Redesigning a minibinder for a MoaD/ThiS family protein

The target is a MoaD/ThiS family protein from a Peptococcaceae bacterium: MKVLVKFFVFDLPPGFADAELELPEGSVVKDVLDACLDLLEQRNVTMDVNELKTATVMVNNKWSDADDPVADGDTVSIIRPMDGG

The starting design is a 92-residue minibinder: QKEIDINLKDPKHPMLLSFATLLIVIYEELGEYEKAEELKKRYLTSEEVRKRYERDYKRYKESFKRQGFSLEELLNIAKVLYKRVEEEVENQ

Structure prediction before any mutation:
Amino acid sequence: MKVLVKFFVFDLPPGFADAELELPEGSVVKDVLDACLDLLEQRNVTMDVNELKTATVMVNNKWSDADDPVADGDTVSIIRPMDGG
Amino acid sequence: QKEIDINLKDPKHPMLLSFATLLIVIYEELGEYEKAEELKKRYLTSEEVRKRYERDYKRYKESFKRQGFSLEELLNIAKVLYKRVEEEVENQ
Repeated sequence: MKVLVKFFVFDLPPGFADAELELPEGSVVKDVLDACLDLLEQRNVTMDVNELKTATVMVNNKWSDADDPVADGDTVSIIRPMDGG
Repeated sequence: QKEIDINLKDPKHPMLLSFATLLIVIYEELGEYEKAEELKKRYLTSEEVRKRYERDYKRYKESFKRQGFSLEELLNIAKVLYKRVEEEVENQ
């Protein structure tokens, strides 16, 4: 299945805003975040892993938790926490 | 218009302030200045809170410029986040 990931309020390189991910059916938000980490490493993008793991995640504009499911065609929005935990 | 006493030692209050700041930035970019001013009057009640707001405001503006977000999409996200945290703070 395919999901579109959007990064908001991260210190990412210019033009690095969206990523399309291919994931197994039955994947959850945590799987999306893990795939994001792999993608960023493949593209040599430096990001604090703790910022990604503690970010606020929305699936189709619904605040979601790490165990919440994602489906084909979903948009997963990841918002950087301004005050890290 | 109710003012909110922000306690920066309560974990939820900095989060509420951050999402309110995000909404302020978005509303100003969209020309919705009355909505932005309402939020400012509600939250920016002390110098300590204003300093944190100004830091976050600048970071949001820089992020918008660098990443070219869809303001309409970000507004929808910010409203959901702000509403959820506001309700949690008001319910204790």

The site on the target combines strand residues, including Lys6, Phe8, Met58 and Ile79, with loop residues, including Trp63, Met82 and Asp83. At the start, the binder's helix 4 lies against the strands and Trp63, while helices 1 and 3 meet Met82. All structures and binding outcomes here are computed, and none has been measured. Each design mutates the baseline, meaning the best design so far.

1. Problem: Does Arg59Glu + Glu73Gln make a better or a worse binder? Solution: A worse one, by prediction. The binder's Arg59, in helix 3, lies against target Met82 and near the like-charged Arg80, so an acid looks reasonable there. But Glu73, in helix 4, forms a salt bridge with target Lys6 that neutral glutamine cannot keep. The variant has no reliable docking, so the blame is hard to assign.

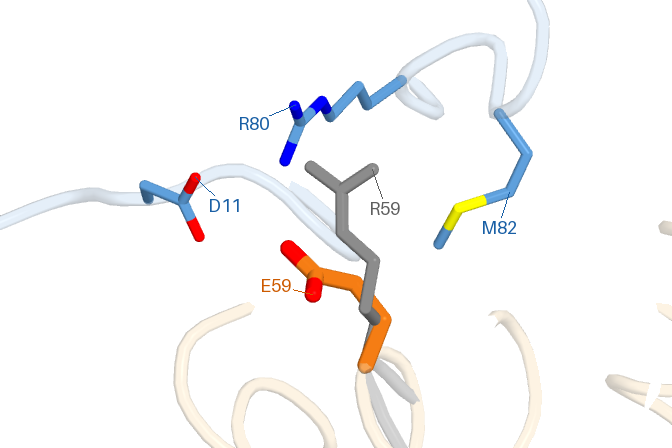
Arg59Glu laid onto the earlier pose near target Asp11, Arg80 and Met82, with the old side chain gray, the new one orange and target residues blue. Here and below, any dashes link polar atoms that lie close in one sampled model; the description keeps to bonds found in a majority of the models.

2. Problem: If only improvements are worth keeping, does Met15Trp + Ser63Asp + Leu74Ile + Arg84Trp qualify? Solution: It doesn't; predicted binding goes down. The binder's Met15 grazes target Trp63, Arg84 rests against that ring, Leu74 meets Phe8, and Ser63 brushes Val9 and Phe10. Adding bulky rings and a charge beside hydrophobic residues may spoil the fit, but no dependable complex emerges to show it.

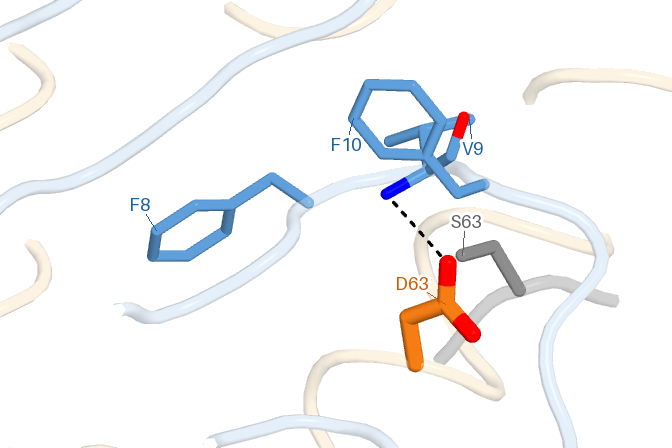
Ser63Asp beside target Phe8, Val9 and Phe10.

3. Problem: Is binding lower or higher after Asp56Tyr + Arg66Glu? Solution: Higher, as modelled. In helix 3, Tyr56 keeps the contact with target Met82 and adds a hydrogen bond to Asp83, plausibly suiting that spot better than an acid. Glu66 gives up arginine's hydrogen bond to the target's Leu12 backbone and sits near the like-charged Asp11, which looks unhelpful. The pose also shifts, so neither mutation earns sole credit. This becomes the baseline.

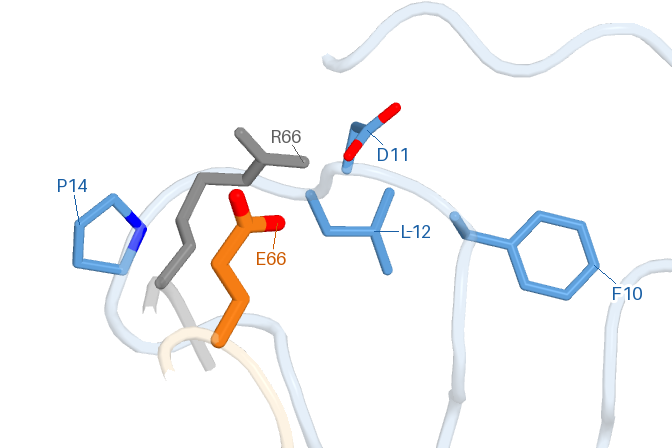
Arg66Glu near target Phe10, Asp11, Leu12 and Pro14.

4. Problem: Does Ser63Gln + Glu66Asp favour or disfavour binding? Solution: It is predicted to disfavour it. The binder's Ser63 sits against target Phe8 and Val9, whereas the longer glutamine meets Phe10. Asp66 makes no lasting contact. Other binder residues gain contact with Phe10, but Arg59 leaves Val9 and Ser18 leaves Met82, apparently a poor exchange.

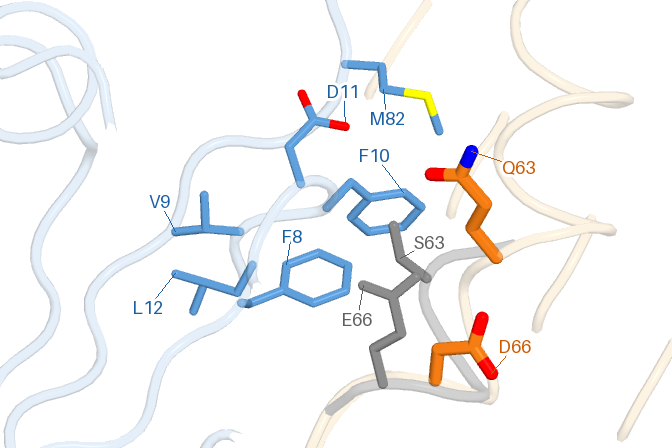
Ser63Gln + Glu66Asp with target Phe8, Val9, Phe10 and Asp11.

5. Problem: Does Phe64Tyr + Glu66Gln + Phe69Met + Glu73Lys affect binding? Solution: It seems to: computed binding weakens sharply, and the docking becomes uncertain. The binder's Phe64 and its loop residue Phe69 both touch target Phe8, and Glu73 pairs with Lys6. Losing the ring at 69 and facing lysine with lysine are likely costs, probably outweighing any relief from neutralizing Glu66 near target Asp11.

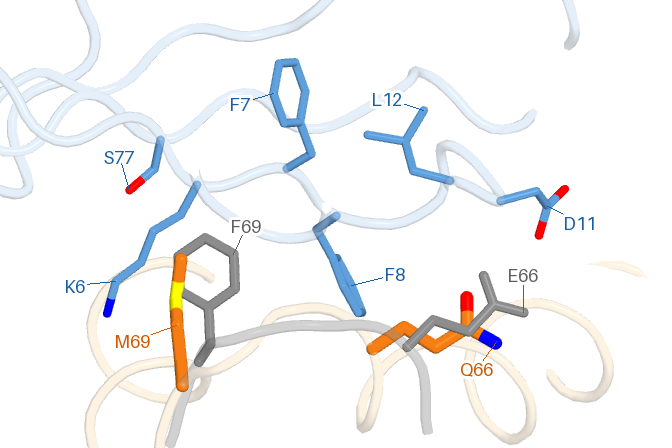
Phe69Met + Glu66Gln laid onto the earlier pose near target Lys6, Phe8, Asp11 and Ser77.

6. Problem: Is the binder better or worse with Ser63Thr + Phe69Glu + Ile77Leu + Leu81His? Solution: Far worse, by prediction, with no trustworthy placement. In helix 4, Ile77 and Leu81 cover target Met58, and Leu81 also reaches Thr56 and Trp63. Histidine brings a polar ring to that greasy patch, while Glu69 puts a charge where a ring met target Phe8. Either could hurt, and the effects of Thr63 and Leu77 cannot be separated out.

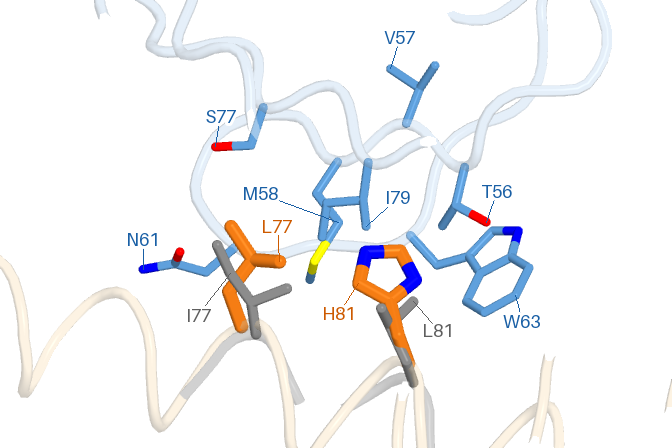
Leu81His + Ile77Leu near target Thr56, Met58, Trp63 and Ile79.

7. Problem: Does Ile77Leu + Leu81Gly qualify as an improvement? Solution: It qualifies; predicted binding goes up. Where Ile77 touched only target Met58, Leu77 spreads across Phe8, Met58, Asn61, Ser77 and Ile79. Gly81 keeps only faint contact with Met58 and Trp63, and removing its bulk may let helix 4 settle differently. The binder's Gln67 also gains hydrogen bonds to the backbone of target Val9 and Phe10. Leu77 also appears in design 6, so its value may depend on its neighbours. The pair is carried forward.

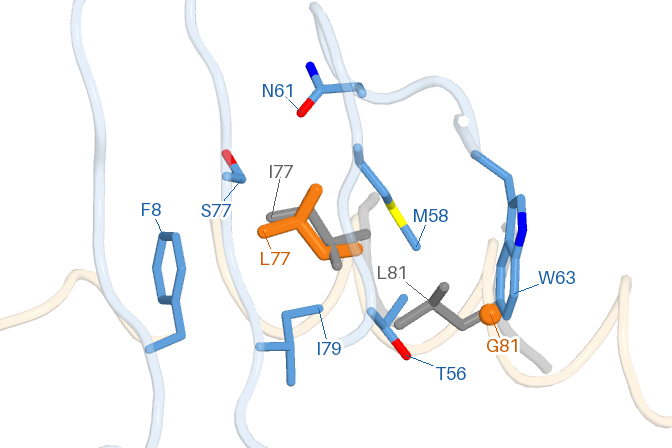
Ile77Leu + Leu81Gly against target Phe8, Met58, Asn61, Trp63 and Ile79.

8. Problem: Is binding lower or higher after Gln67Lys + Leu77Met? Solution: Much lower, as modelled, and no convincing complex forms. The binder's Gln67 has an amide that can both donate and accept backbone hydrogen bonds, whereas lysine only donates. Methionine is hydrophobic, but its unbranched chain may fill the patch around target Met58 less snugly than Leu77.

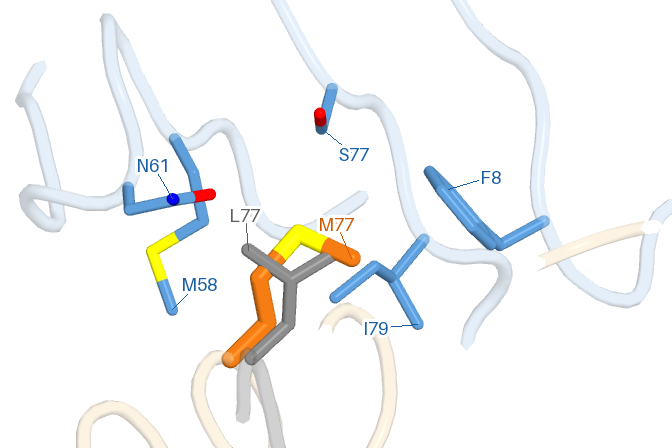
Leu77Met near target Phe8, Met58, Asn61, Ser77 and Ile79.

9. Problem: Does Ser63Tyr + Glu66Asp favour binding? Solution: It is expected to disfavour it. The binder's Tyr63 retains serine's hydrogen bond to the target's Val9 backbone and adds contact with Phe10, while Asp66 only skims Pro14 and Gly15. However, the pose shifts and Gln67 loses its backbone hydrogen bonds, suggesting that the larger ring displaces useful contacts.

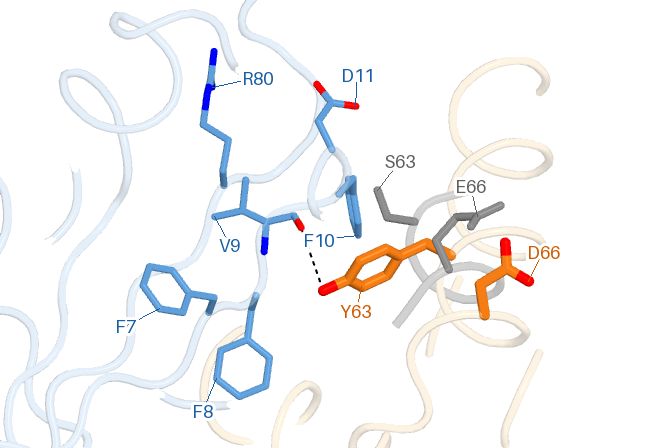
Ser63Tyr + Glu66Asp beside target Phe8, Val9, Phe10 and Asp11.

10. Problem: Does Gln67Phe + Val85Gln change how the binder binds? Solution: It seems to: predicted binding weakens. Phe67 lies along the target from Phe7 to Phe10, but its ring cannot replace glutamine's hydrogen bonds. In helix 4, polar Gln85 hardly reaches target Trp63, which valine covered. The pose moves, and the binder's Phe19 leaves Trp63 too.

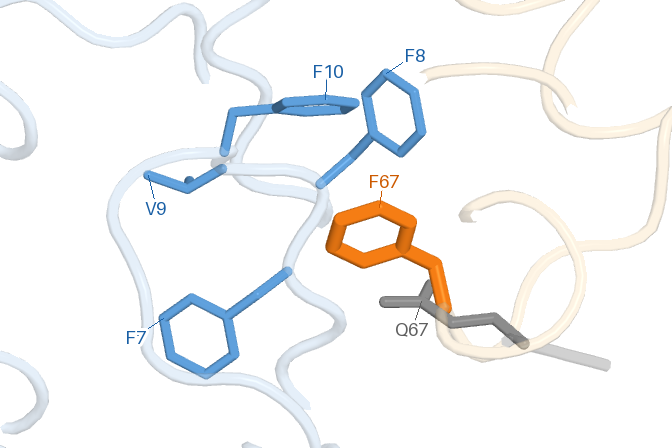
Gln67Phe, with the old binder laid onto the new pose, beside target Phe7, Phe8, Val9 and Phe10.

11. Problem: Does Tyr60Met + Glu66Thr make a better or a worse binder? Solution: A worse one, by computation. In helix 3, Tyr60 spans target Val9 and Met82, but methionine reaches only Val9. Thr66 adds just a light touch on target Leu12 and Pro14. The binder's Arg59 also loses Met82, so thinner cover of that residue may be the cost.

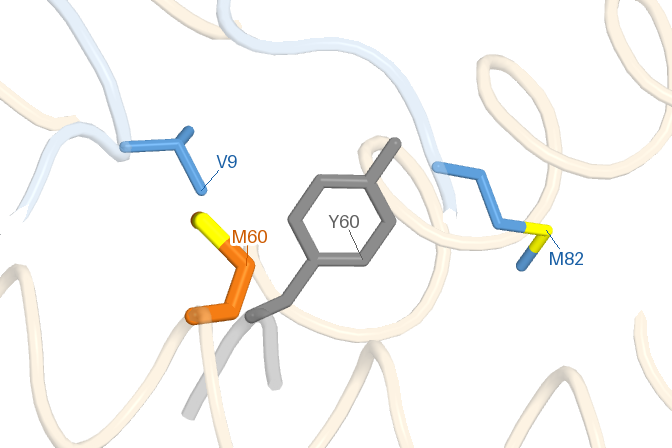
Tyr60Met with target Val9 and Met82.

12. Problem: Does Arg55Glu + Arg59His earn a place as an improvement? Solution: It doesn't; modelled binding falls. The binder's Arg55 forms a salt bridge with target Asp83, which glutamate cannot. Arg59 lies against target Met82 and hydrogen-bonds to its backbone, and the shorter histidine does neither. These contacts seem worth more than escaping the like charge of target Arg80.

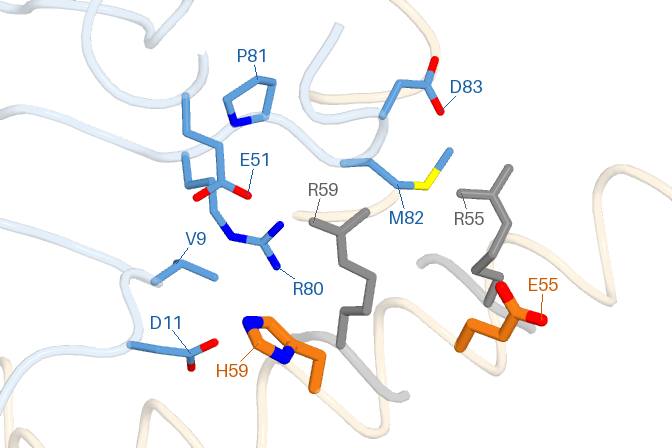
Arg59His + Arg55Glu near target Arg80, Met82 and Asp83.

13. Problem: Is binding lower or higher after Tyr60Phe + Leu77Phe? Solution: Far lower, by prediction. Without its hydroxyl, the binder's Phe60 meets target Phe10 instead of Val9 and Met82, and Ser63 also trades Val9 for Phe10. Phe77 keeps most of leucine's partners but loses target Asn61. Shape may matter more than hydrophobicity here, though these modest changes do not fully explain so large a drop.

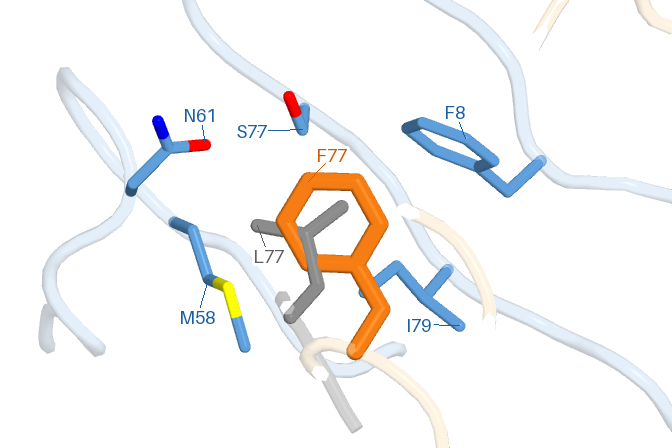
Leu77Phe among target Phe8, Met58, Asn61, Ser77 and Ile79.

14. Problem: Does Pro14Arg + Tyr57Ala + Phe69Tyr + Val80Ile favour or disfavour binding? Solution: It is predicted to favour it. The binder's Tyr69 keeps a ring against target Phe8 and adds a hydrogen bond to the Val9 backbone. Ile80 extends valine's contact with target Met58 to Asn61. Gln67 moves its hydrogen bonding to the target's Leu12 backbone. Position 14 still only grazes target Asp83, and 57 has no stable contact. Tyr69 and Ile80 are the likeliest contributors, though neither is tested alone. All four enter the baseline.

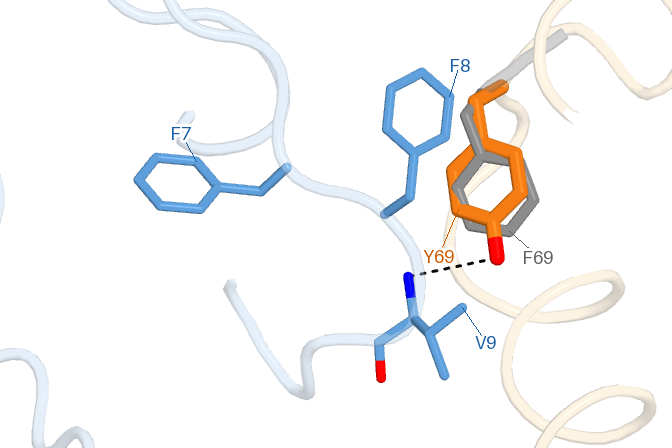
Phe69Tyr beside target Phe7, Phe8 and Val9.

15. Problem: Does Ser70Asp + Glu90Leu affect binding? Solution: It seems to: computed binding weakens. Neither binder position, in the loop or late in helix 4, holds a contact with the target before or after. Elsewhere, Arg55 loses its salt bridge and Tyr56 its hydrogen bond to target Asp83. The contacts do not reveal how the mutations cause this.

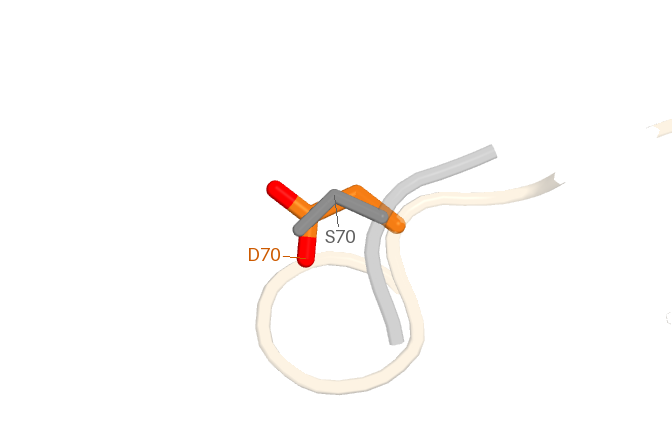
Ser70Asp, with no target residue close enough to be drawn.

16. Problem: Is the binder better or worse with Phe19His + Arg55Ala + Ser63Thr + Tyr69Ile? Solution: Much worse, as modelled. In helix 1, Phe19 covers target Thr56 and Trp63, whereas histidine meets Pro81 instead. Ala55 cannot pair with target Asp83, Thr63 loosens the contact with Val9, and Ile69 keeps Phe8 but lacks the hydroxyl for the backbone hydrogen bond. These losses probably add up.

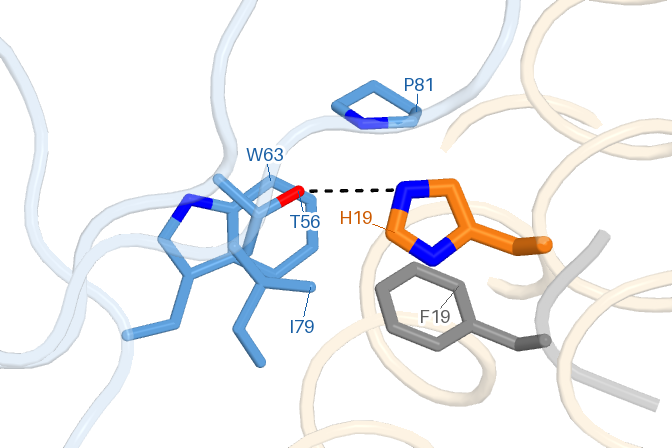
Phe19His near target Thr56, Trp63, Ile79 and Pro81.

17. Problem: Does Arg52Ser + Glu66Gln + Glu73Pro + Arg84Ala qualify as an improvement? Solution: It doesn't; predicted binding drops steeply. The binder's Ser52 loses the salt bridge to target Asp83. Pro73 loses the one to Lys6, along with contact to Phe8, and may distort helix 4. Ala84 still touches target Trp63 and Gln66 merely brushes Asp11, so the lost charge pairs are the stronger suspects.

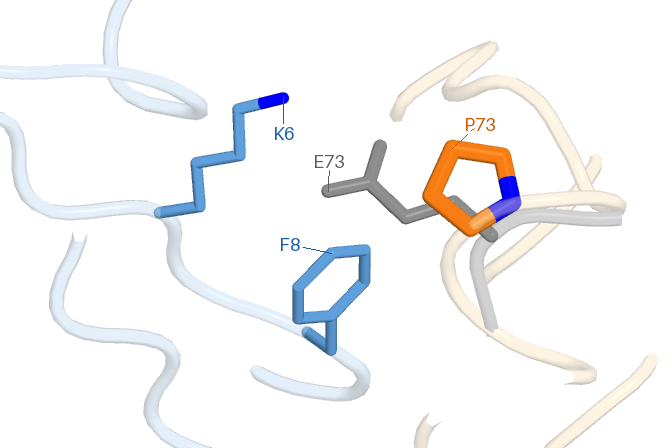
Glu73Pro near target Lys6 and Phe8.

The overall best is design 14, which is predicted to bind far better than the start, with a confidently modelled interface. It carries Pro14Arg + Asp56Tyr + Tyr57Ala + Arg66Glu + Phe69Tyr + Ile77Leu + Val80Ile + Leu81Gly.

Its sequence is: QKEIDINLKDPKHRMLLSFATLLIVIYEELGEYEKAEELKKRYLTSEEVRKRYERYAKRYKESFKEQGYSLEELLNLAKIGYKRVEEEVENQ

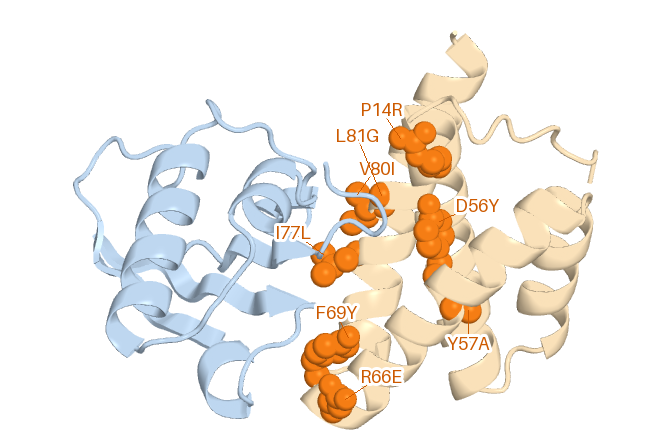
The whole final complex, with the target pale blue, the binder pale orange and the side chains that differ from the start as orange spheres.

What does this target want? The predictions favour well-fitted hydrophobic cover of its Phe8, Met58 and Trp63. The binder supplies this with leucines at 74 and 77, isoleucine at 80, valine at 85 and phenylalanine at 19, alongside glycine at 81. Along the target's Val9 to Leu12 loop, they favour a small serine at binder position 63 and backbone hydrogen bonds from Gln67 and Tyr69. Around target Met82 and Asp83, they favour tyrosines at binder positions 56 and 60 and arginines at 52, 55 and 59. Binder Glu73 supplies the acid for target Lys6.

Because the mutations come in groups, these preferences are inferences. The predictions argue against breaking the salt bridges, enlarging binder Ser63, replacing Leu77 with methionine or phenylalanine, and trading backbone hydrogen bonds for extra hydrophobic bulk.